Side-chain swaps in a nanobody against the toxin RelE

The starting design is a 123-residue nanobody modeled against RelE, the toxin of a bacterial addiction module.

RelE sequence: MTYELAFDRRALKEWQKLGHTIREQFKKKLAERLENPRVPAARLHGHADRYKIKLRASGYRLVYQVIDEKVVLLVIAVGRRESSEVYQIADLR

Starting nanobody: QLQLVESGGGLVQAGGSLRLSCTASGFTGGIGWFRQGPGKEREFVASITGDGKYAYYADSVKGRFTISRDNAKNTLYLQMNSLKSEDTAVYYCAASLNEDWYYMGGGRGYNYWGKGTRVTVSS

In silico complex, binder last:
Amino acid sequence: MTYELAFDRRALKEWQKLGHTIREQFKKKLAERLENPRVPAARLHGHADRYKIKLRASGYRLVYQVIDEKVVLLVIAVGRRESSEVYQIADLR
Amino acid sequence: QLQLVESGGGLVQAGGSLRLSCTASGFTGGIGWFRQGPGKEREFVASITGDGKYAYYADSVKGRFTISRDNAKNTLYLQMNSLKSEDTAVYYCAASLNEDWYYMGGGRGYNYWGKGTRVTVSS
């Protein structure tokens, strides 16, 4: 079952500011997650439905939420890993 | 009640331009354009925030299409330039009541849809 990609309004703004190479790398990983969104190793501690995607070489992180009842993968936040900023921002959303 | 009415479709030669309009009474949230080509699933084209400040485009149309909105007229626009035969489709305007979420696939999260306007691009 393929999930539909959606963006929180604020995450879309962050996504649009990404460089082309970074956005393409995330697109590839998101395509895989849309086919199988619940990846145990990527689950955020303390969250039943939130997961991360890491771009190791660049230090970028993306947080998404799985909404099974709508068959949606919702991007919550995206940015660099500095000082856990992406995860802190996601928790406020 | 939210009602969406598309207009501006037609027949155009490849390389040409066309401007679609969508009038939507009573909406304040995110709105976008989707399309369905012959024998294809419906796909995302472009979306714009309620304040008109941020837009997002499918890669297949980026640089060629421009979405905009005029909130005083309750109208959404899609300017389509450099049209290709693969742009042939029925184009739908769609709205979601959730201003914080913008759907990029086949539009499953959008609750209100217009009837569509047909665009045919001849080679």

Residues are numbered sequentially along each chain, not by an antibody scheme. The nanobody lays its long third binding loop alongside a strand of RelE, with binder D100, Y102 and M104 pairing backbone to backbone with target R9, F7 and L5. Binder W101 rests against target I67, K70 and L74, and binder R108 forms a salt bridge with target E4. Nearby, binder Y54 and Y56 lean on the RelE helix carrying L12, K13 and W15.

Every structure and every effect on binding described here is computed, not measured. Each round alters the best design so far, called the template, and is judged against it.

1. The swap modeled here is R108→D, and it appears to impair binding. Besides its salt bridge to target E4, the arginine packs against V71 and hydrogen-bonds to the backbone of T2 and V71. The variant cannot be placed on RelE with confidence, plausibly because aspartate is too short for those bonds and brings a negative charge toward E4.

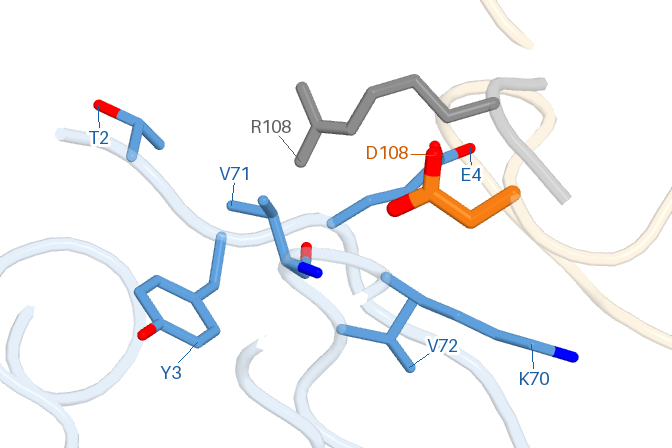
R108→D laid onto the template's pose near target T2, E4 and V71, with the old side chain gray, the new one orange and target residues blue. Throughout, dashed lines are the polar contacts of just the one model drawn; a bond that most other predictions lack is treated as absent in the text.

2. In this binder, Y102→N reduces predicted binding. The tyrosine pairs with the backbone of target F7 while its ring lies against R9 and L12. Asparagine could make the same backbone bond, yet no reliable pose emerges, which suggests that the ring's packing helps hold the loop in place.

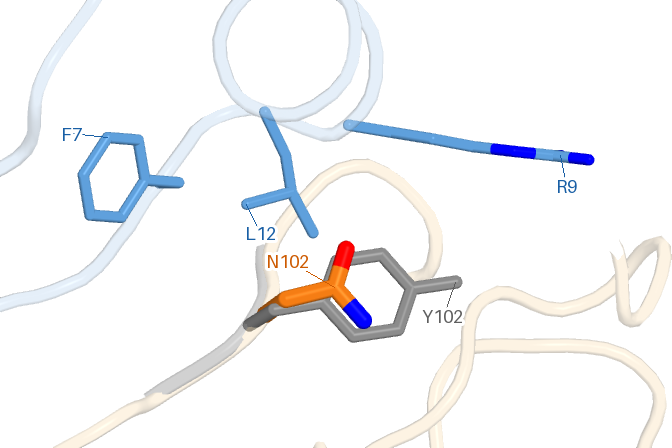
Y102→N beside target F7, R9 and L12.

3. The double change Y102→L and M104→N is predicted to hurt binding. Both original residues pair with the RelE strand and touch L12, and the methionine also covers target L5 and F7. The variant's placement is uncertain. Losing an aromatic ring and putting a polar amide on a nonpolar patch could each be costly, but their effects cannot be separated here.

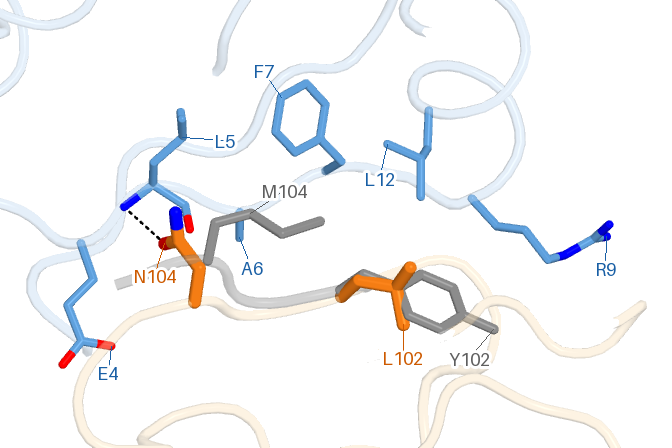
Y102→L and M104→N with target L5, F7, R9 and L12.

4. The model estimates that R108→I diminishes binding. Isoleucine might still pack against target V71, but its side chain offers neither a charge for E4 nor hydrogen bonds for the target backbone, and the complex has no dependable pose. Since an uncharged replacement also fares worse, repulsion is probably not the whole explanation for round 1.

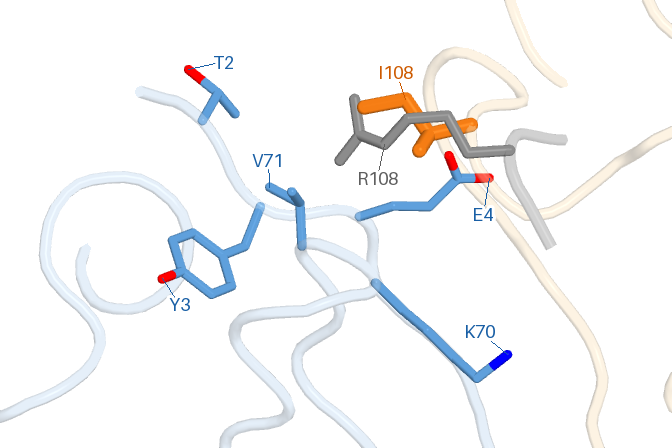
R108→I near target T2, E4 and V71.

5. For binding to RelE, Y103→K is computed to be detrimental. The tyrosine spreads over target E4, A6 and V72, all in strands. Lysine might in principle pair with E4, but no trustworthy arrangement is found. A flexible, charged chain is probably a poorer cover for A6 and V72 than a flat ring.

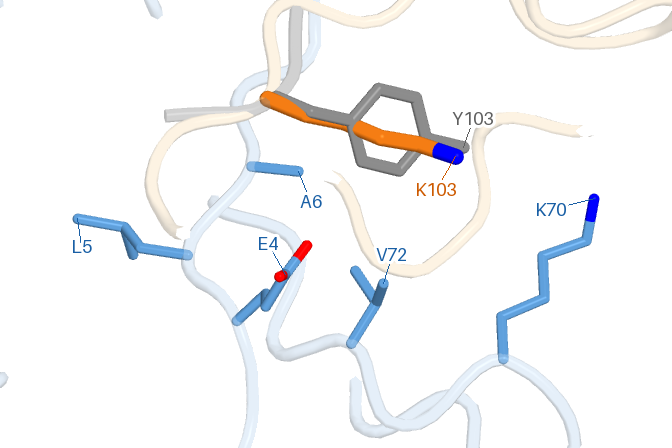
Y103→K beside target E4, A6 and V72.

6. With Y56→H and G109→D together, predicted engagement of the target wanes. Binder Y56 packs against target L12 and W15 and hydrogen-bonds to W15, while G109 only grazes target E4. The variant's contacts are unresolved. Histidine may cover the helix less well, or aspartate may repel E4, and either could account for the result.

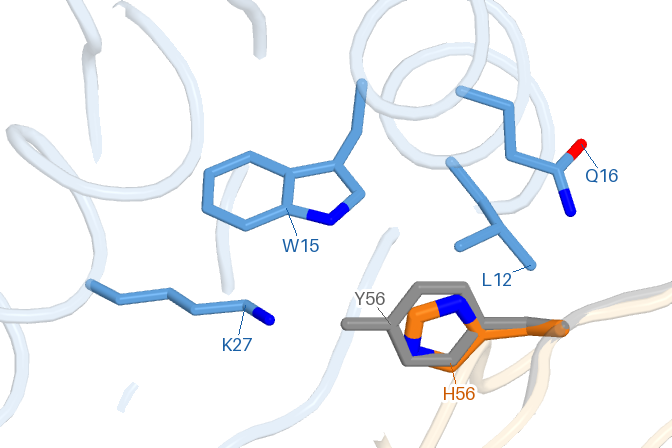
Y56→H laid onto the template's pose, with target L12, W15, Q16 and K27.

7. The swap modeled next is K53→G, and it appears to enhance binding greatly. The lysine has no lasting contact with RelE, and glycine merely brushes target Q16. The larger change is next door: binder Y54 leaves target K13 to pack against L12 and W15 and hydrogen-bond to W15, while binder Y56 gives up its packing there. Removing the lysine, perhaps through the loss of its charge, seems to let this loop settle differently. The variant replaces the starting design as the template.

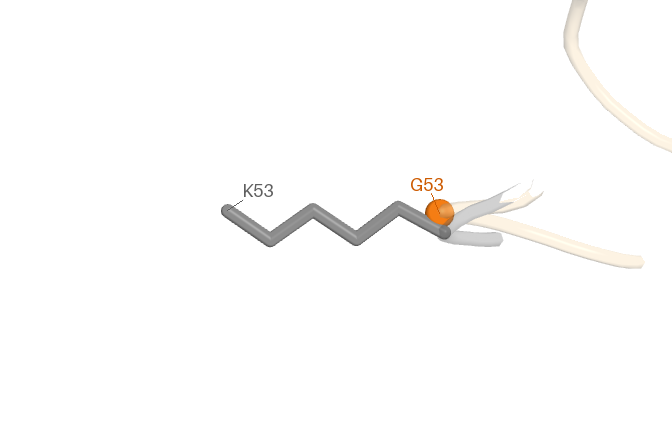
K53→G, with the old binder laid onto the new pose and no target residue close enough to draw.

8. In this binder, G53→H with E99→Y sharply reduces predicted binding. The old residues lightly touch target Q16 and R9, respectively, and neither replacement keeps a stable contact. Binder Y54 leaves target L12 and W15 and returns to K13. That reversal may explain the drop, although neither swap can be singled out. A new salt bridge from binder D51 to target K13 and packing of binder Y103 on target V72 do not compensate.

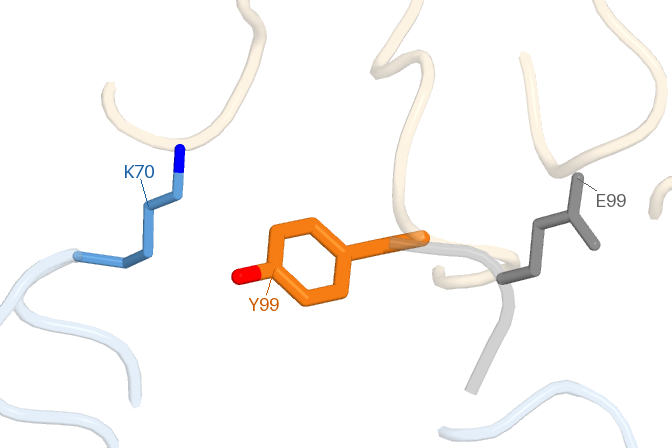
E99→Y near target K70, with the old binder laid onto the new pose.

9. The G107→S change is predicted to help binding. Glycine and serine both hydrogen-bond to target E4 through their backbone, so the contacts do not explain the gain. Serine is less flexible and may steady the loop. S107 is carried forward in the template.

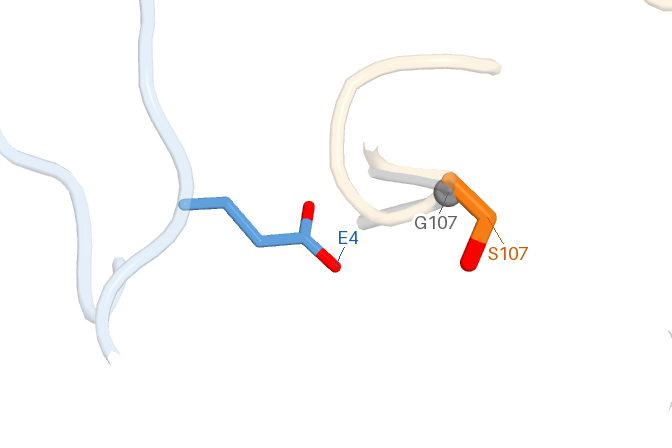
G107→S beside target E4.

10. The model estimates that M104→W greatly diminishes binding. Tryptophan keeps the backbone pairing with target L5 and the packing on L5 and F7, and it also reaches W15. The contacts alone therefore give no reason for the loss. A rigid, bulky ring may strain a site to which flexible methionine can adapt.

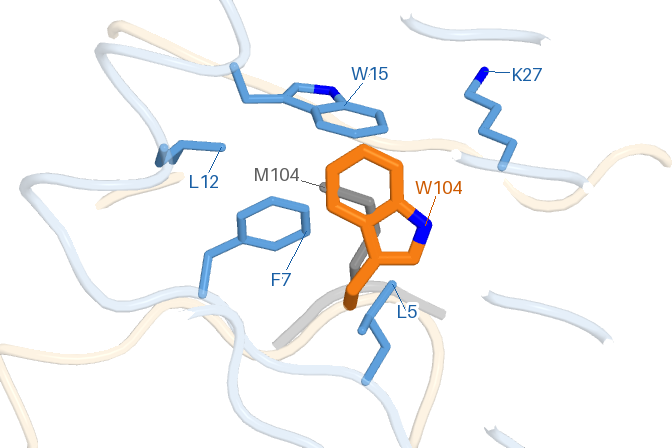
M104→W among target L5, F7, L12 and W15.

11. For binding to RelE, the pair G30→D and G53→E is computed to be beneficial. D30 forms a salt bridge with target R9, where glycine had no lasting contact, and E53 keeps the backbone hydrogen bond to target Q16 that G53 makes in the current template. Elsewhere, binder K62 gains a salt bridge to target E24, N98 a backbone hydrogen bond to R9, and W101 packing on A6. Added negative charge plausibly suits a helix bearing R9 and K13, though neither swap is tested alone. Both enter the template.

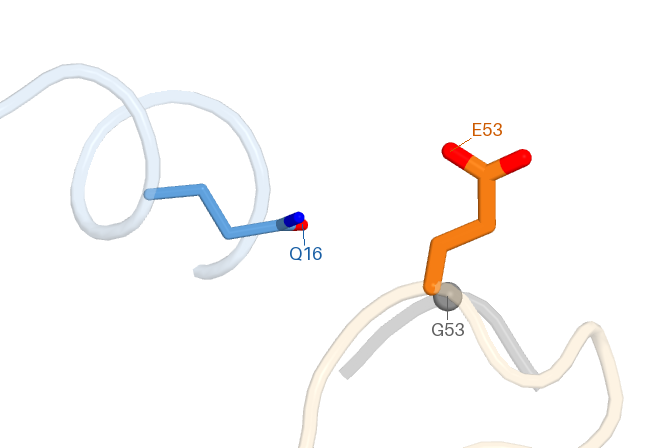
G53→E beside target Q16.

12. With W101→K, predicted engagement of the target weakens. Tryptophan spans target A6, I67, K70, V72 and L74, whereas lysine retains only the L74 packing and the backbone hydrogen bond to R9. Binder Y103 picks up target V72, but the links from binder E53 to Q16 and K62 to E24 disappear. A narrow, charged side chain seems unable to cover this broad, largely nonpolar patch.

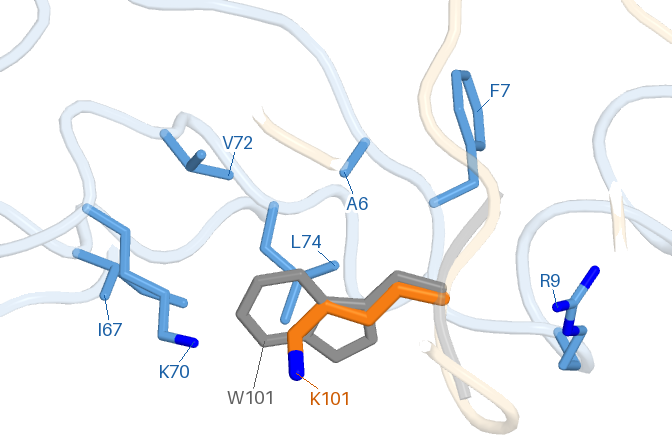
W101→K with target A6, I67, K70, V72 and L74.

13. The swap modeled in this round is Y102→E, and it appears to impair binding severely. In the template, the tyrosine pairs with target F7 and rests on L12. With glutamate, the model finds no convincing way to seat the binder. Even with target R9 close by, this position seems to need packing more than negative charge, in agreement with round 2.

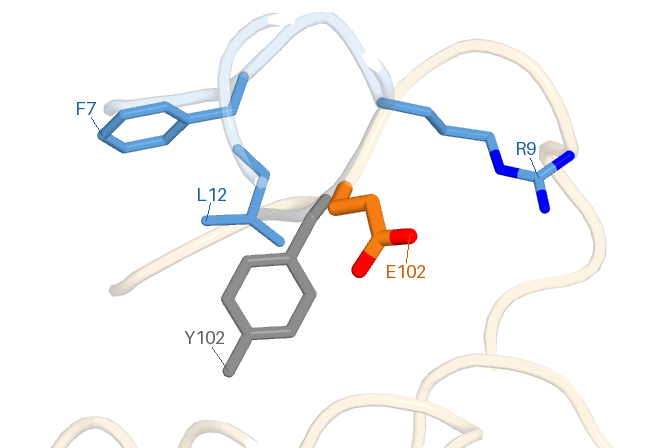
Y102→E beside target F7, R9 and L12.

14. In this binder, Y54→L with R108→K reduces predicted binding. Leucine still touches target L12 and Q16 but loses both the packing and the hydrogen bond with W15. Lysine stays against target E4 and V71 and keeps its backbone bond to E4, yet despite its charge it lacks the salt bridge, as well as the bond to the V71 backbone. Binder K62 also parts from target E24, and W101 from V72. Either swap, or both, could be responsible.

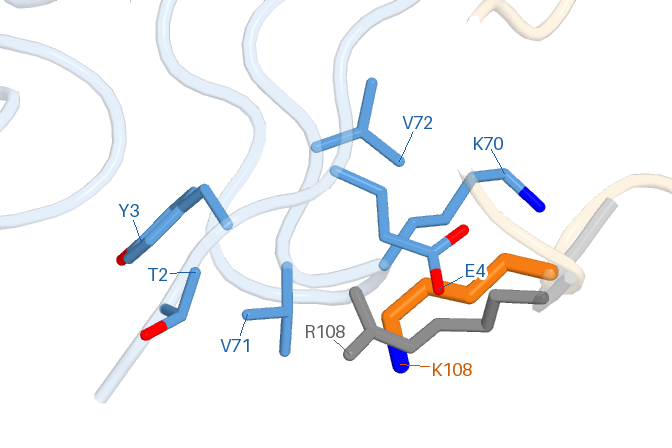
R108→K near target T2, E4 and V71.

15. The W101→E change is predicted to hurt binding badly. Glutamate gains a salt bridge with target K70 and keeps the backbone bond to R9, but its packing shrinks to L74 alone. As in round 12, binder Y103 takes up target V72 and binder E53 loses its bond to Q16. Both charges fare worse here, which points to the tryptophan's broad nonpolar face as the important feature.

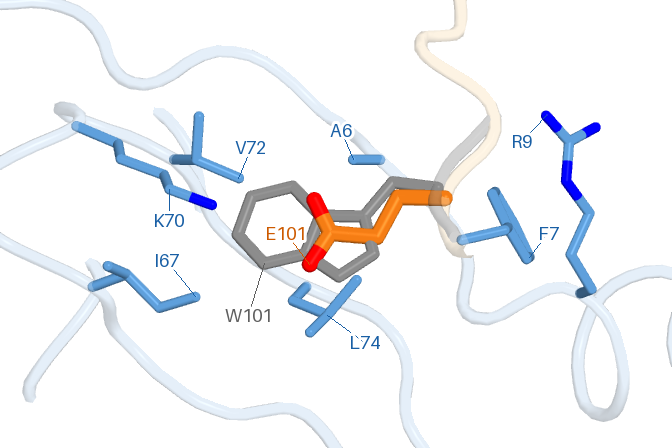
W101→E with target A6, I67, K70, V72 and L74.

16. The model estimates that Y56→D leaves binding about the same. In this template the tyrosine lies against target K27, and aspartate forms a salt bridge with that same lysine. One interaction apparently substitutes for the other, and the template keeps Y56.

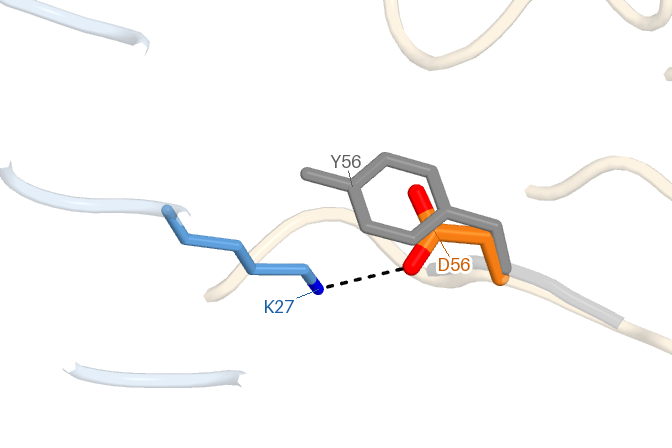
Y56→D beside target K27.

The best design overall is the template from round 11. It differs from the start by G30→D, K53→E and G107→S, has a confidently modeled interface, and is predicted to bind far better.

Final nanobody: QLQLVESGGGLVQAGGSLRLSCTASGFTGDIGWFRQGPGKEREFVASITGDGEYAYYADSVKGRFTISRDNAKNTLYLQMNSLKSEDTAVYYCAASLNEDWYYMGGSRGYNYWGKGTRVTVSS

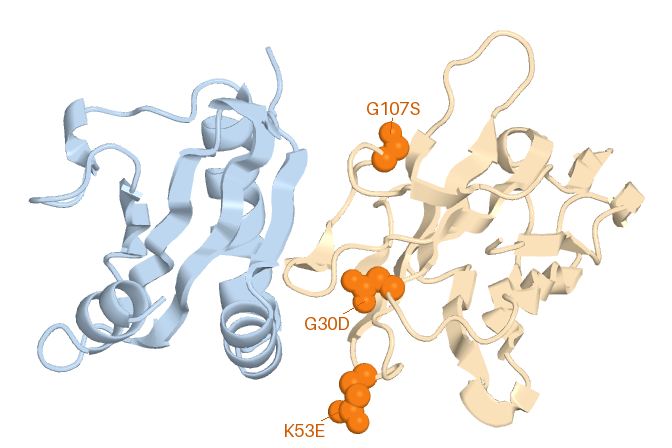
The whole final complex, with RelE pale blue, the nanobody pale orange and the side chains that differ from the start as orange spheres.

Against RelE, the predictions favor a loop that pairs its backbone with target L5, F7 and R9 and covers the nonpolar surface around them. On the binder, that means tryptophan at 101 for the patch around target I67, V72 and L74, tyrosines at 102 and 103, and flexible methionine at 104. Near target E4, they prefer serine at binder position 107 and arginine at 108, where one side chain supplies both a salt bridge and a hydrogen bond to the target backbone.

Along the RelE helix, they favor binder Y54 seated on target L12 and W15, glycine over lysine at binder position 53 and, better still, acidic residues at 30 and 53 together. Position 56 then accepts either tyrosine or aspartate. The changes they disfavor are charged replacements for the aromatic residues at 101 to 103, a small polar residue at 102, a bulky ring at 104, and an acidic or nonpolar residue at 108.